The target is 50S ribosomal protein L29 from Kanagawavirus, or possibly one domain of it.

Target sequence: MQYLTEKQLRNLSVESLDEIRREVGTSIGSAKHSFEQNGAKADYVHQRLLEKYLTKVKAVLTAKRNVLNQ

Starting nanobody, numbered sequentially along the chain: EVQLVESGGGLVQPGGSLRLSCAASGFTLSTYYISWVRQAPGKGLEWVAVIMQSADVTDYVDSVKGRFTISRDNAKKSLYLQMNSLRAEDTAVYYCARAENASKLFDFEFAVRGQGTLVTVSS

Structure prediction before any mutation:
């Protein structure tokens, strides 16, 4: 999965942003599962990075929905 | 050829600041996870910070959180580590390292990295 800048995210539709939100959520679940199986620090750091990215995606999505509802 | 060259190290007093640079050539910075790692005298390599591809999402070892900031300038093909509130325990040779993917973030022995830049924090 390619990770986008905030500027690139702001240029996406609500539908595309929602799809990215779901894909990132799946990736977080996979990183959690891998950490549970192996205990690798890389999976833990990767999960934290993905959670921060998801927060960014959700913020852009929320901002877009608020503008569209005006 | 793929190269990373660190610079900006030096002698600084506790509480001081320093900015390290990492010049990259032969690859696109924004398509990789890039880390700063350090090696204190007589110690092994310790991961310090990472920046996640194009997203500019970052993470840090707990001991440097709030003091260090990793950043990237793609136009200059450079990575930076801004180090504030430096402490004696930050004394180390600092390296930038490229990880091929998330599972390789801590595989420093096989990572592409430079020769390092020495930071000495002393009164």

All structures and outcomes here are computed predictions, and none has been measured.

Replacing Y33M in the binder's CDR1 loop and V57W in its CDR2 loop: is predicted binding stronger or weaker?

Result: Much weaker, so the starting design remains the running best. Binder Y33 originally rests on target L49, while V57 nestles among target L49, K52, Y53 and K56. The new design cannot be placed reliably on the target. Tryptophan may be too bulky for the valine's space, but either replacement could be responsible.

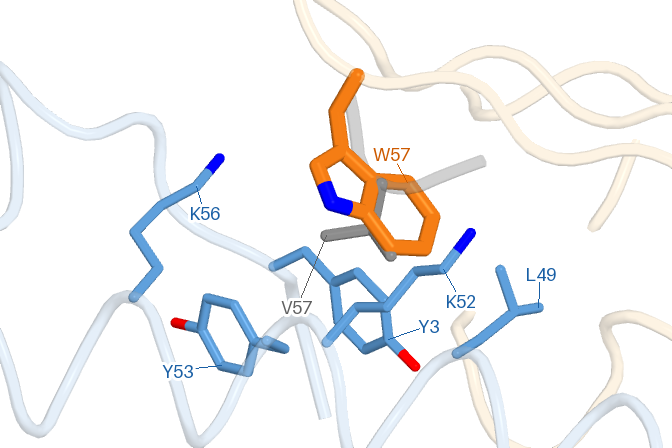
V57W near target L49, K52, Y53 and K56, with the old side chain gray, the new one orange and target residues blue. In every panel, a dashed line is a polar contact in that particular model; the description keeps to bonds found in a majority of the models.

What happens to predicted binding with D59N, in CDR2?

Result: It falls sharply, and the design is dropped. Binder D59 forms salt bridges with target R48 and K52, whereas the asparagine version has no dependable pose. Asparagine is about the same size but neutral, which suggests that the negative charge matters.

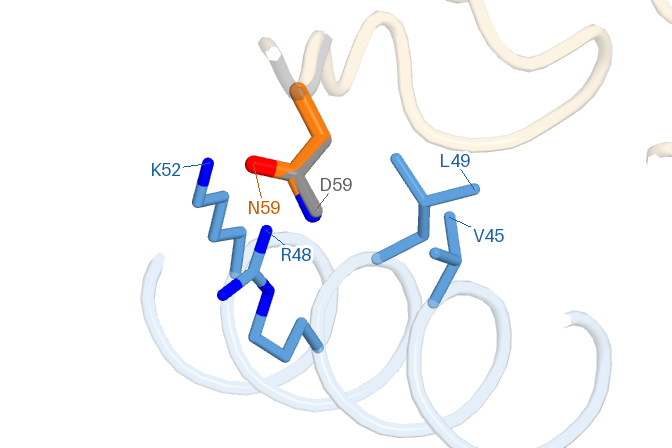
D59N laid onto the earlier design's pose, beside target R48 and K52.

D56K, in CDR2: keep or toss?

Result: Toss; predicted binding is far worse. Binder D56 only grazes target K56, and the new design's placement is uncertain. So faint a contact explains little, though reversing the charge may turn attraction to that target lysine into repulsion.

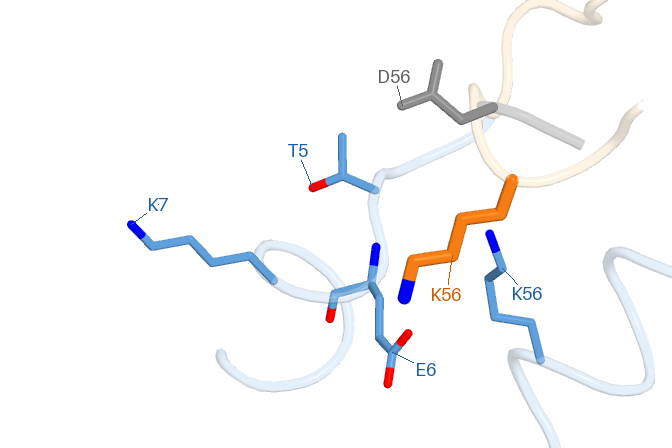
D56K laid onto the earlier design's pose, near target T5, E6, K7 and K56.

Which word fits predicted binding with A102Y and F106E, both in the CDR3 loop: stronger or weaker?

Result: Weaker, so neither is kept. Binder A102 lies against target H46, and F106 covers target K41, A42 and V45. No trustworthy pose emerges afterward. Putting a charged glutamate on a largely nonpolar patch could be costly, although this design cannot separate the replacements.

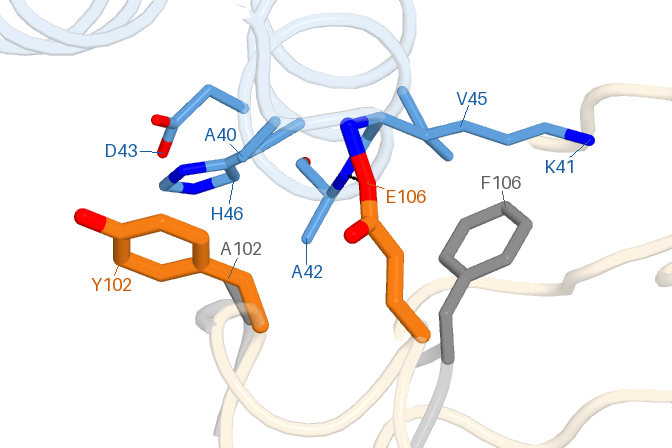
F106E and A102Y, with target K41, A42, V45 and H46.

Where does predicted binding go with M52F, in CDR2?

Result: Far down, and methionine stays. Binder M52 fits against target Y3 and L49, but with phenylalanine the complex is no longer modelled with confidence. Both residues are hydrophobic, so this spot may need a flexible chain that can bend where a rigid ring cannot.

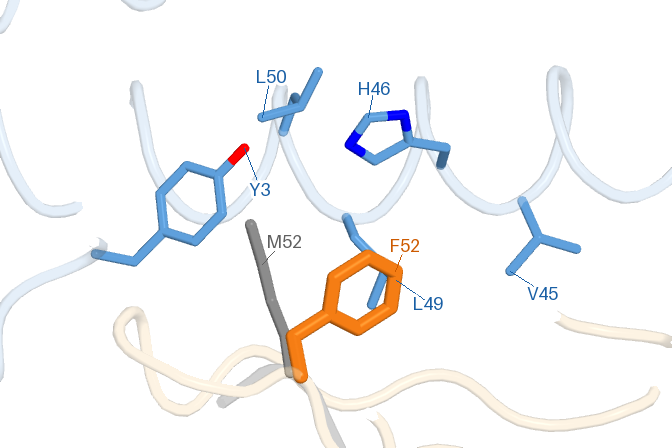
M52F laid onto the earlier design's pose, near target Y3, L49 and L50.

Should V57Y, in CDR2, be kept or tossed?

Result: Tossed; binding is expected to be much weaker. The binder's compact valine touches target L49, K52, Y53 and K56, while tyrosine leaves no reliable pose. This replacement comes alone, which supports the inference that a large aromatic side chain fits poorly here.

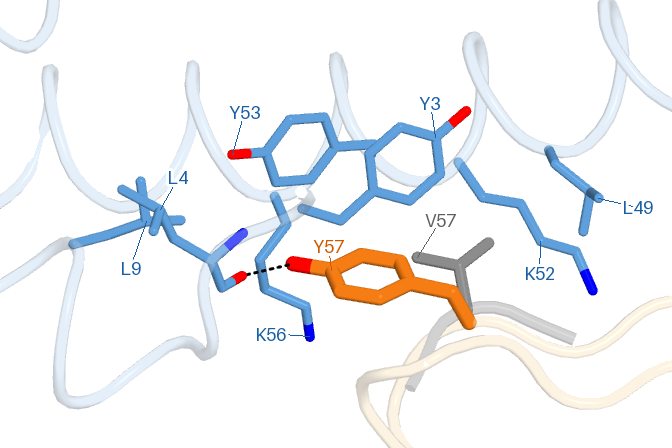
V57Y among target L49, K52, Y53 and K56.

With L105I, in CDR3, is predicted binding stronger or weaker?

Result: Neither; it is about equal, and the running best keeps leucine. Binder L105 sits against target V45, whereas isoleucine only brushes target V45 and L49. Preserving size and hydrophobic character may be enough to make the looser fit tolerable.

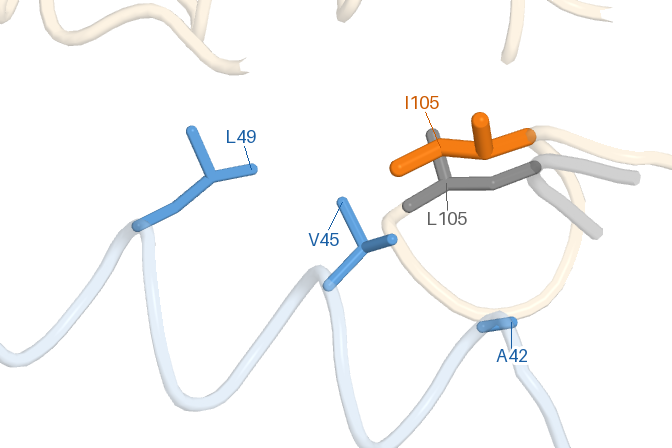
L105I near target A42, V45 and L49.

What do Q53M and D59Y, both in CDR2, do to predicted binding?

Result: They lower it greatly and are discarded. Binder Q53 leans on target Y3, and D59 pairs with target R48 and K52. The new contacts cannot be read with confidence. Losing the acid is a plausible cause, given D59N, but Q53M may contribute.

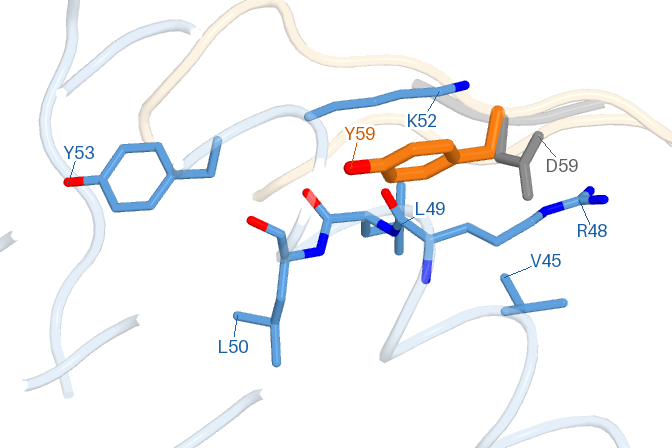
D59Y laid onto the earlier design's pose, with target R48, L49 and K52.

A102Y with S103R, both in CDR3: keep or toss?

Result: Keep; predicted binding improves, and this becomes the running best. Where binder A102 meets only target H46, tyrosine reaches target D43 as well. Binder R103, like the serine before it, just skims target A42. Elsewhere, binder M52 gains contact with target Y53.

The larger ring may help by covering more surface, though the gain belongs to the pair. It also makes F106E the likelier culprit in the earlier design containing A102Y.

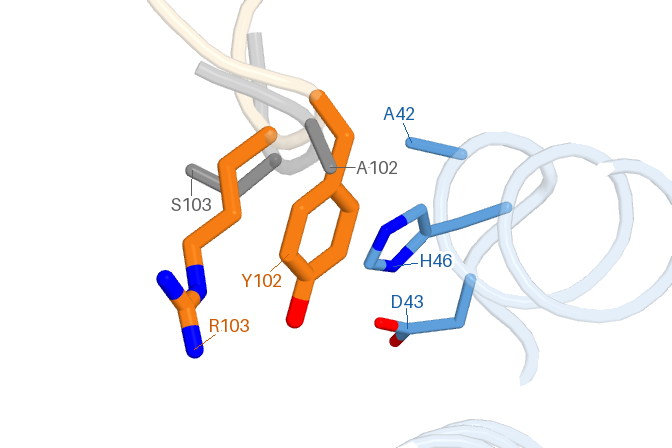
A102Y and S103R beside target A42, D43 and H46.

Pick the word for predicted binding after R103G, in CDR3: stronger or weaker?

Result: Weaker, so arginine stays. Its light touch on target A42 disappears with glycine. Binder Y33 loses a hydrogen bond to target H46, and binder M52 leaves target Y53, although binder D59 and Y102 gain packing against target R48 and A42, respectively. These scattered shifts suggest that flexible glycine changes how the loop seats the binder.

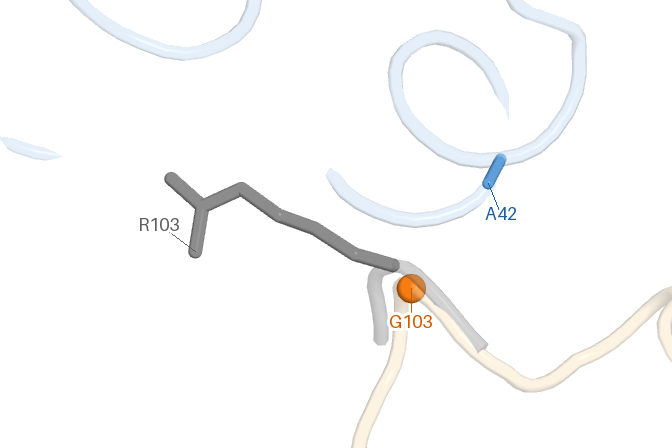
R103G next to target A42.

What happens to predicted binding with T31D in CDR1 and F110S in CDR3?

Result: It goes up, and both join the running best. Binder T31 has no lasting contact with the target, and aspartate only just reaches target Q2. Binder position 110 makes no steady contact as either phenylalanine or serine. The contacts do not explain this gain, and neither replacement can be credited alone.

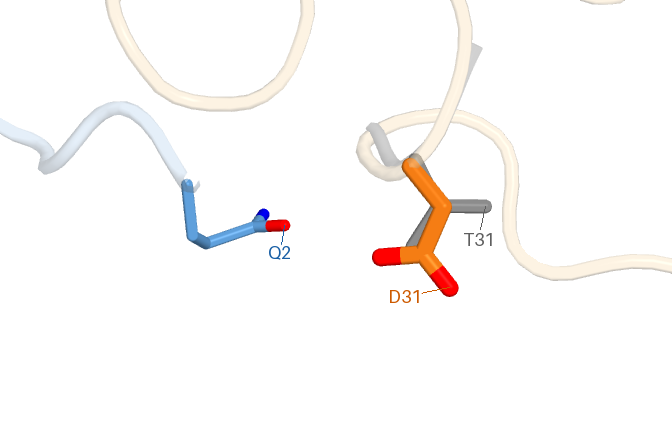
T31D near target Q2.

Are A55D and D59Y, both in CDR2, a pair to keep or to toss?

Result: Toss; predicted binding worsens greatly. Binder A55 rests on target Y53, and its backbone hydrogen-bonds to target K56. Binder D59 touches target L49 alongside its salt bridges to R48 and K52. With the replacements, no convincing pose remains. An acid at binder position 55 apparently cannot stand in for the one removed from 59, and it may itself sit poorly against an aromatic ring.

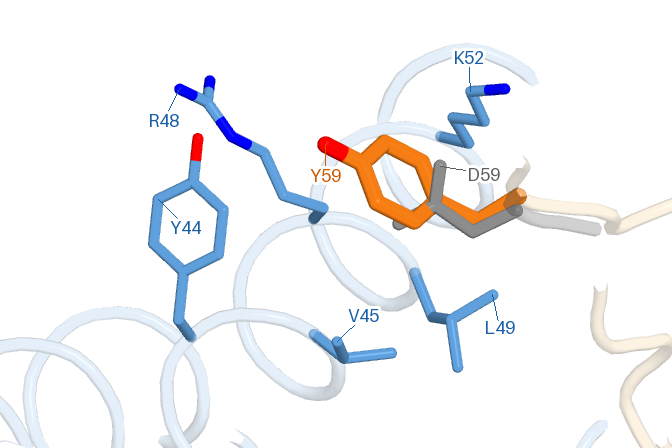
D59Y with target V45, R48, L49 and K52.

Do Q53P in CDR2 and F106G in CDR3 make predicted binding stronger or weaker?

Result: Weaker, and the running best stands. Proline preserves the glutamine's contact with target Y3. Glycine, however, trades the phenylalanine's coverage of target K41, A42 and V45 for a faint touch on A42. Binder Y102 also loses its hydrogen bond and packing with target D43, and binder A55 its backbone bond to target K56.

New hydrogen bonds from binder Y33 and S54 to target Y3, and contact between binder M52 and target L50, appear not to compensate. The missing ring is a plausible cause, but proline's effect is not isolated.

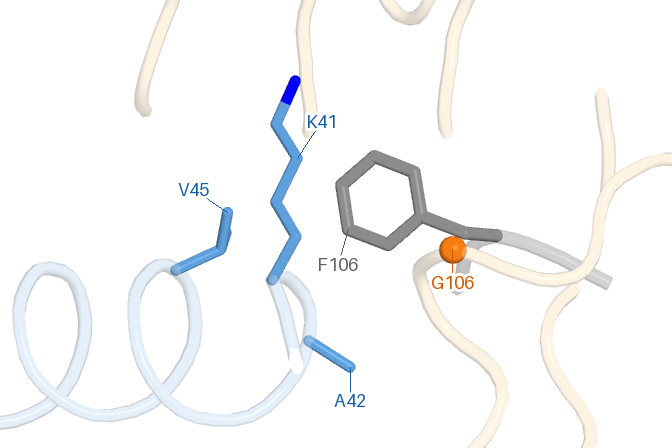
F106G facing target K41, A42 and V45.

How does predicted binding respond to Y33M in CDR1 with F106Y in CDR3?

Result: It goes down, so both are dropped. Binder Y33 hydrogen-bonds to target H46 and presses against H46 and L49, while methionine merely grazes L49. Binder Y106 retains target K41 and A42 but loses V45. Binder M52 also parts from target Y53, and binder Y102 loses its hydrogen bond to target D43. Each replacement sheds nonpolar contact, so both may contribute.

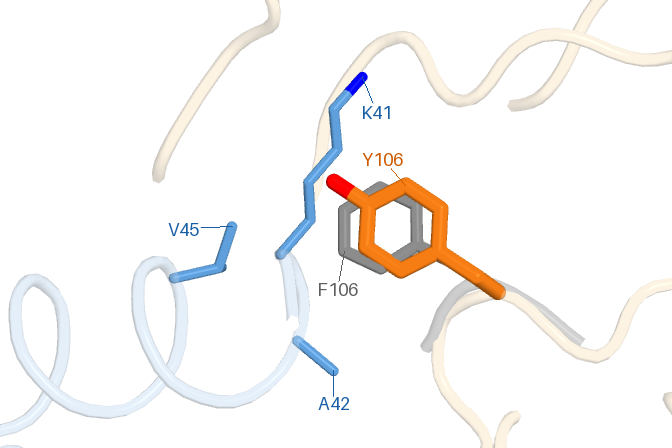
F106Y beside target K41, A42 and V45.

T58D in CDR2 with L105S in CDR3: keep or toss?

Result: Toss; modelled binding worsens. Binder position 58 keeps its hydrogen bond to target K52, since that bond uses the backbone. At binder position 105, serine gives up leucine's contact with target V45 and scarcely reaches A42. Binder W47 and D59 pick up contacts with target K41 and V45, respectively. Since isoleucine is tolerated at 105, lost hydrophobic bulk is a reasonable suspect, though the added charge at 58 could also matter.

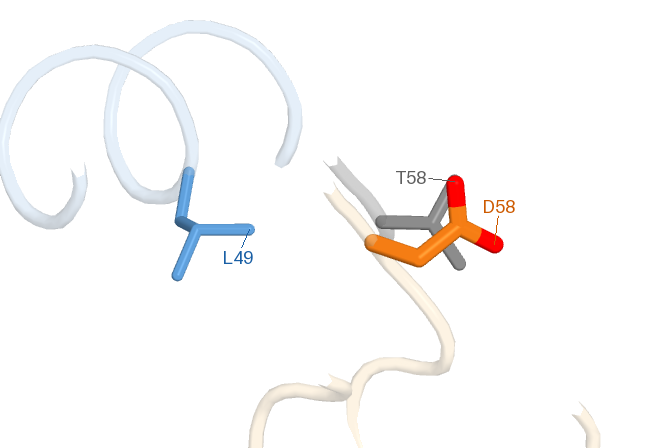
T58D near target L49.

Stronger or weaker: which describes predicted binding with V57I in CDR2 and Y102A in CDR3?

Result: Much weaker, and neither is carried forward. Isoleucine meets target L49, K52 and Y53, just as valine does in the running best. Alanine still touches target H46 but lacks tyrosine's hydrogen bond and packing with target D43. Packing also lapses between binder Y33 and target H46, and between binder D59 and target L49. The cause may be the lost ring, crowding at binder position 57, or both.

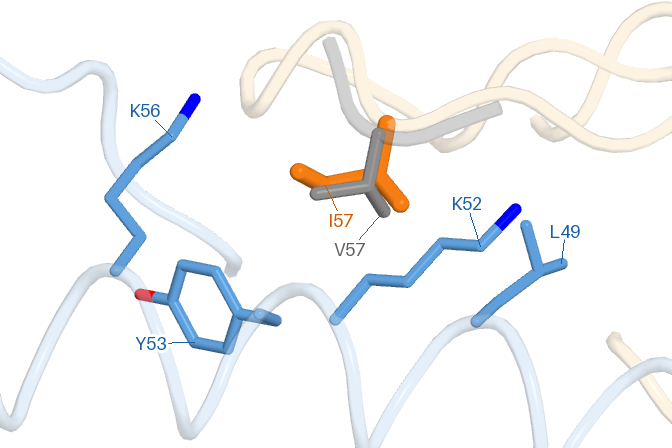
V57I among target L49, K52, Y53 and K56.

What becomes of predicted binding with S54G, in CDR2?

Result: It rises, making this the running best. Binder S54 lightly touches target Q2, Y3, L4 and T5, and glycine still brushes all but Q2. Binder M52 gains contact with target L50, while binder A55 loses its backbone hydrogen bond to target K56. Glycine permits backbone angles that other residues resist, so it may let the loop settle with the methionine better seated.

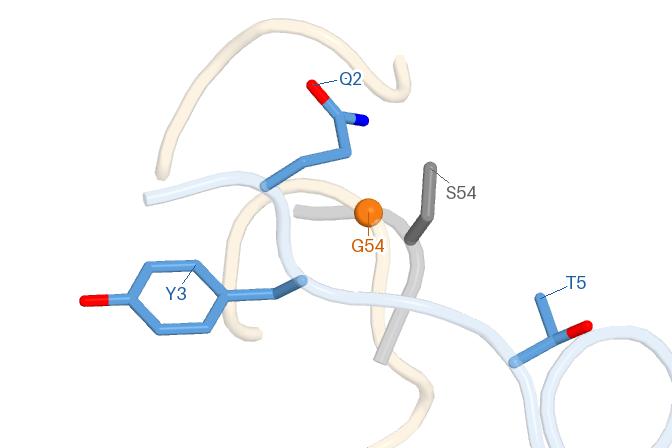
S54G near target Q2, Y3 and T5.

Would you keep or toss Y102K with R103S, both in CDR3?

Result: Toss; binding is predicted to weaken. Lysine contacts target H46 as tyrosine does, and serine skims target A42 as arginine does. The losses lie elsewhere: binder D59 no longer rests on target L49, nor binder L105 on target V45. The pair may shift the overall fit, but the local contacts do not show why.

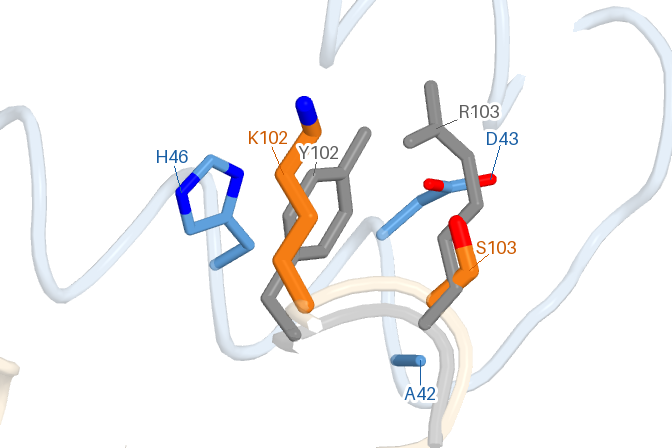
Y102K and R103S with target A42, D43 and H46.

The best design overall carries T31D, S54G, A102Y, S103R and F110S. It is predicted to bind far better than the start, with a confidently modelled interface.

Final sequence: EVQLVESGGGLVQPGGSLRLSCAASGFTLSDYYISWVRQAPGKGLEWVAVIMQGADVTDYVDSVKGRFTISRDNAKKSLYLQMNSLRAEDTAVYYCARAENYRKLFDFESAVRGQGTLVTVSS

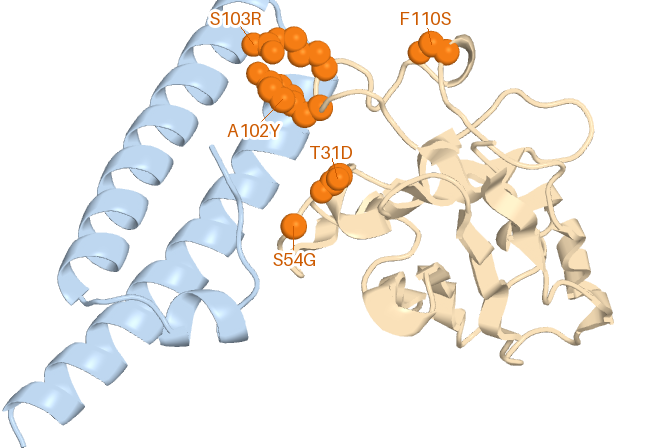
The whole final complex, with the target pale blue, the binder pale orange and side chains that differ from the start as orange spheres.

The predictions favor a binder that covers the target's helical surface around V45, H46, L49 and Y53 with well-fitted nonpolar side chains and offers an acid to target R48 and K52. In CDR2, that means negatively charged D59, compact V57 and flexible M52, with glycine at 54. In CDR1, Y33 supplies a ring and a hydrogen bond to target H46. The binder's framework residues W47 and V50 add contact with target V45 and L49, though neither is tested by replacement.

In CDR3, the predictions favor tyrosine at 102 against target H46, together with arginine at 103, leucine or isoleucine at 105, and phenylalanine at 106 over target K41, A42 and V45. Binder D31 and S110 are favored as a pair, for reasons that remain unclear.

The clearest things to avoid in the binder, by these predictions, are neutralizing D59, putting lysine at 56, placing aromatic rings at 52 or 57, and using glycine at 103. Giving up the hydrophobic side chains at 105 and 106, or the tyrosines at 33 and 102, also looks unfavorable, though that evidence comes only from paired replacements.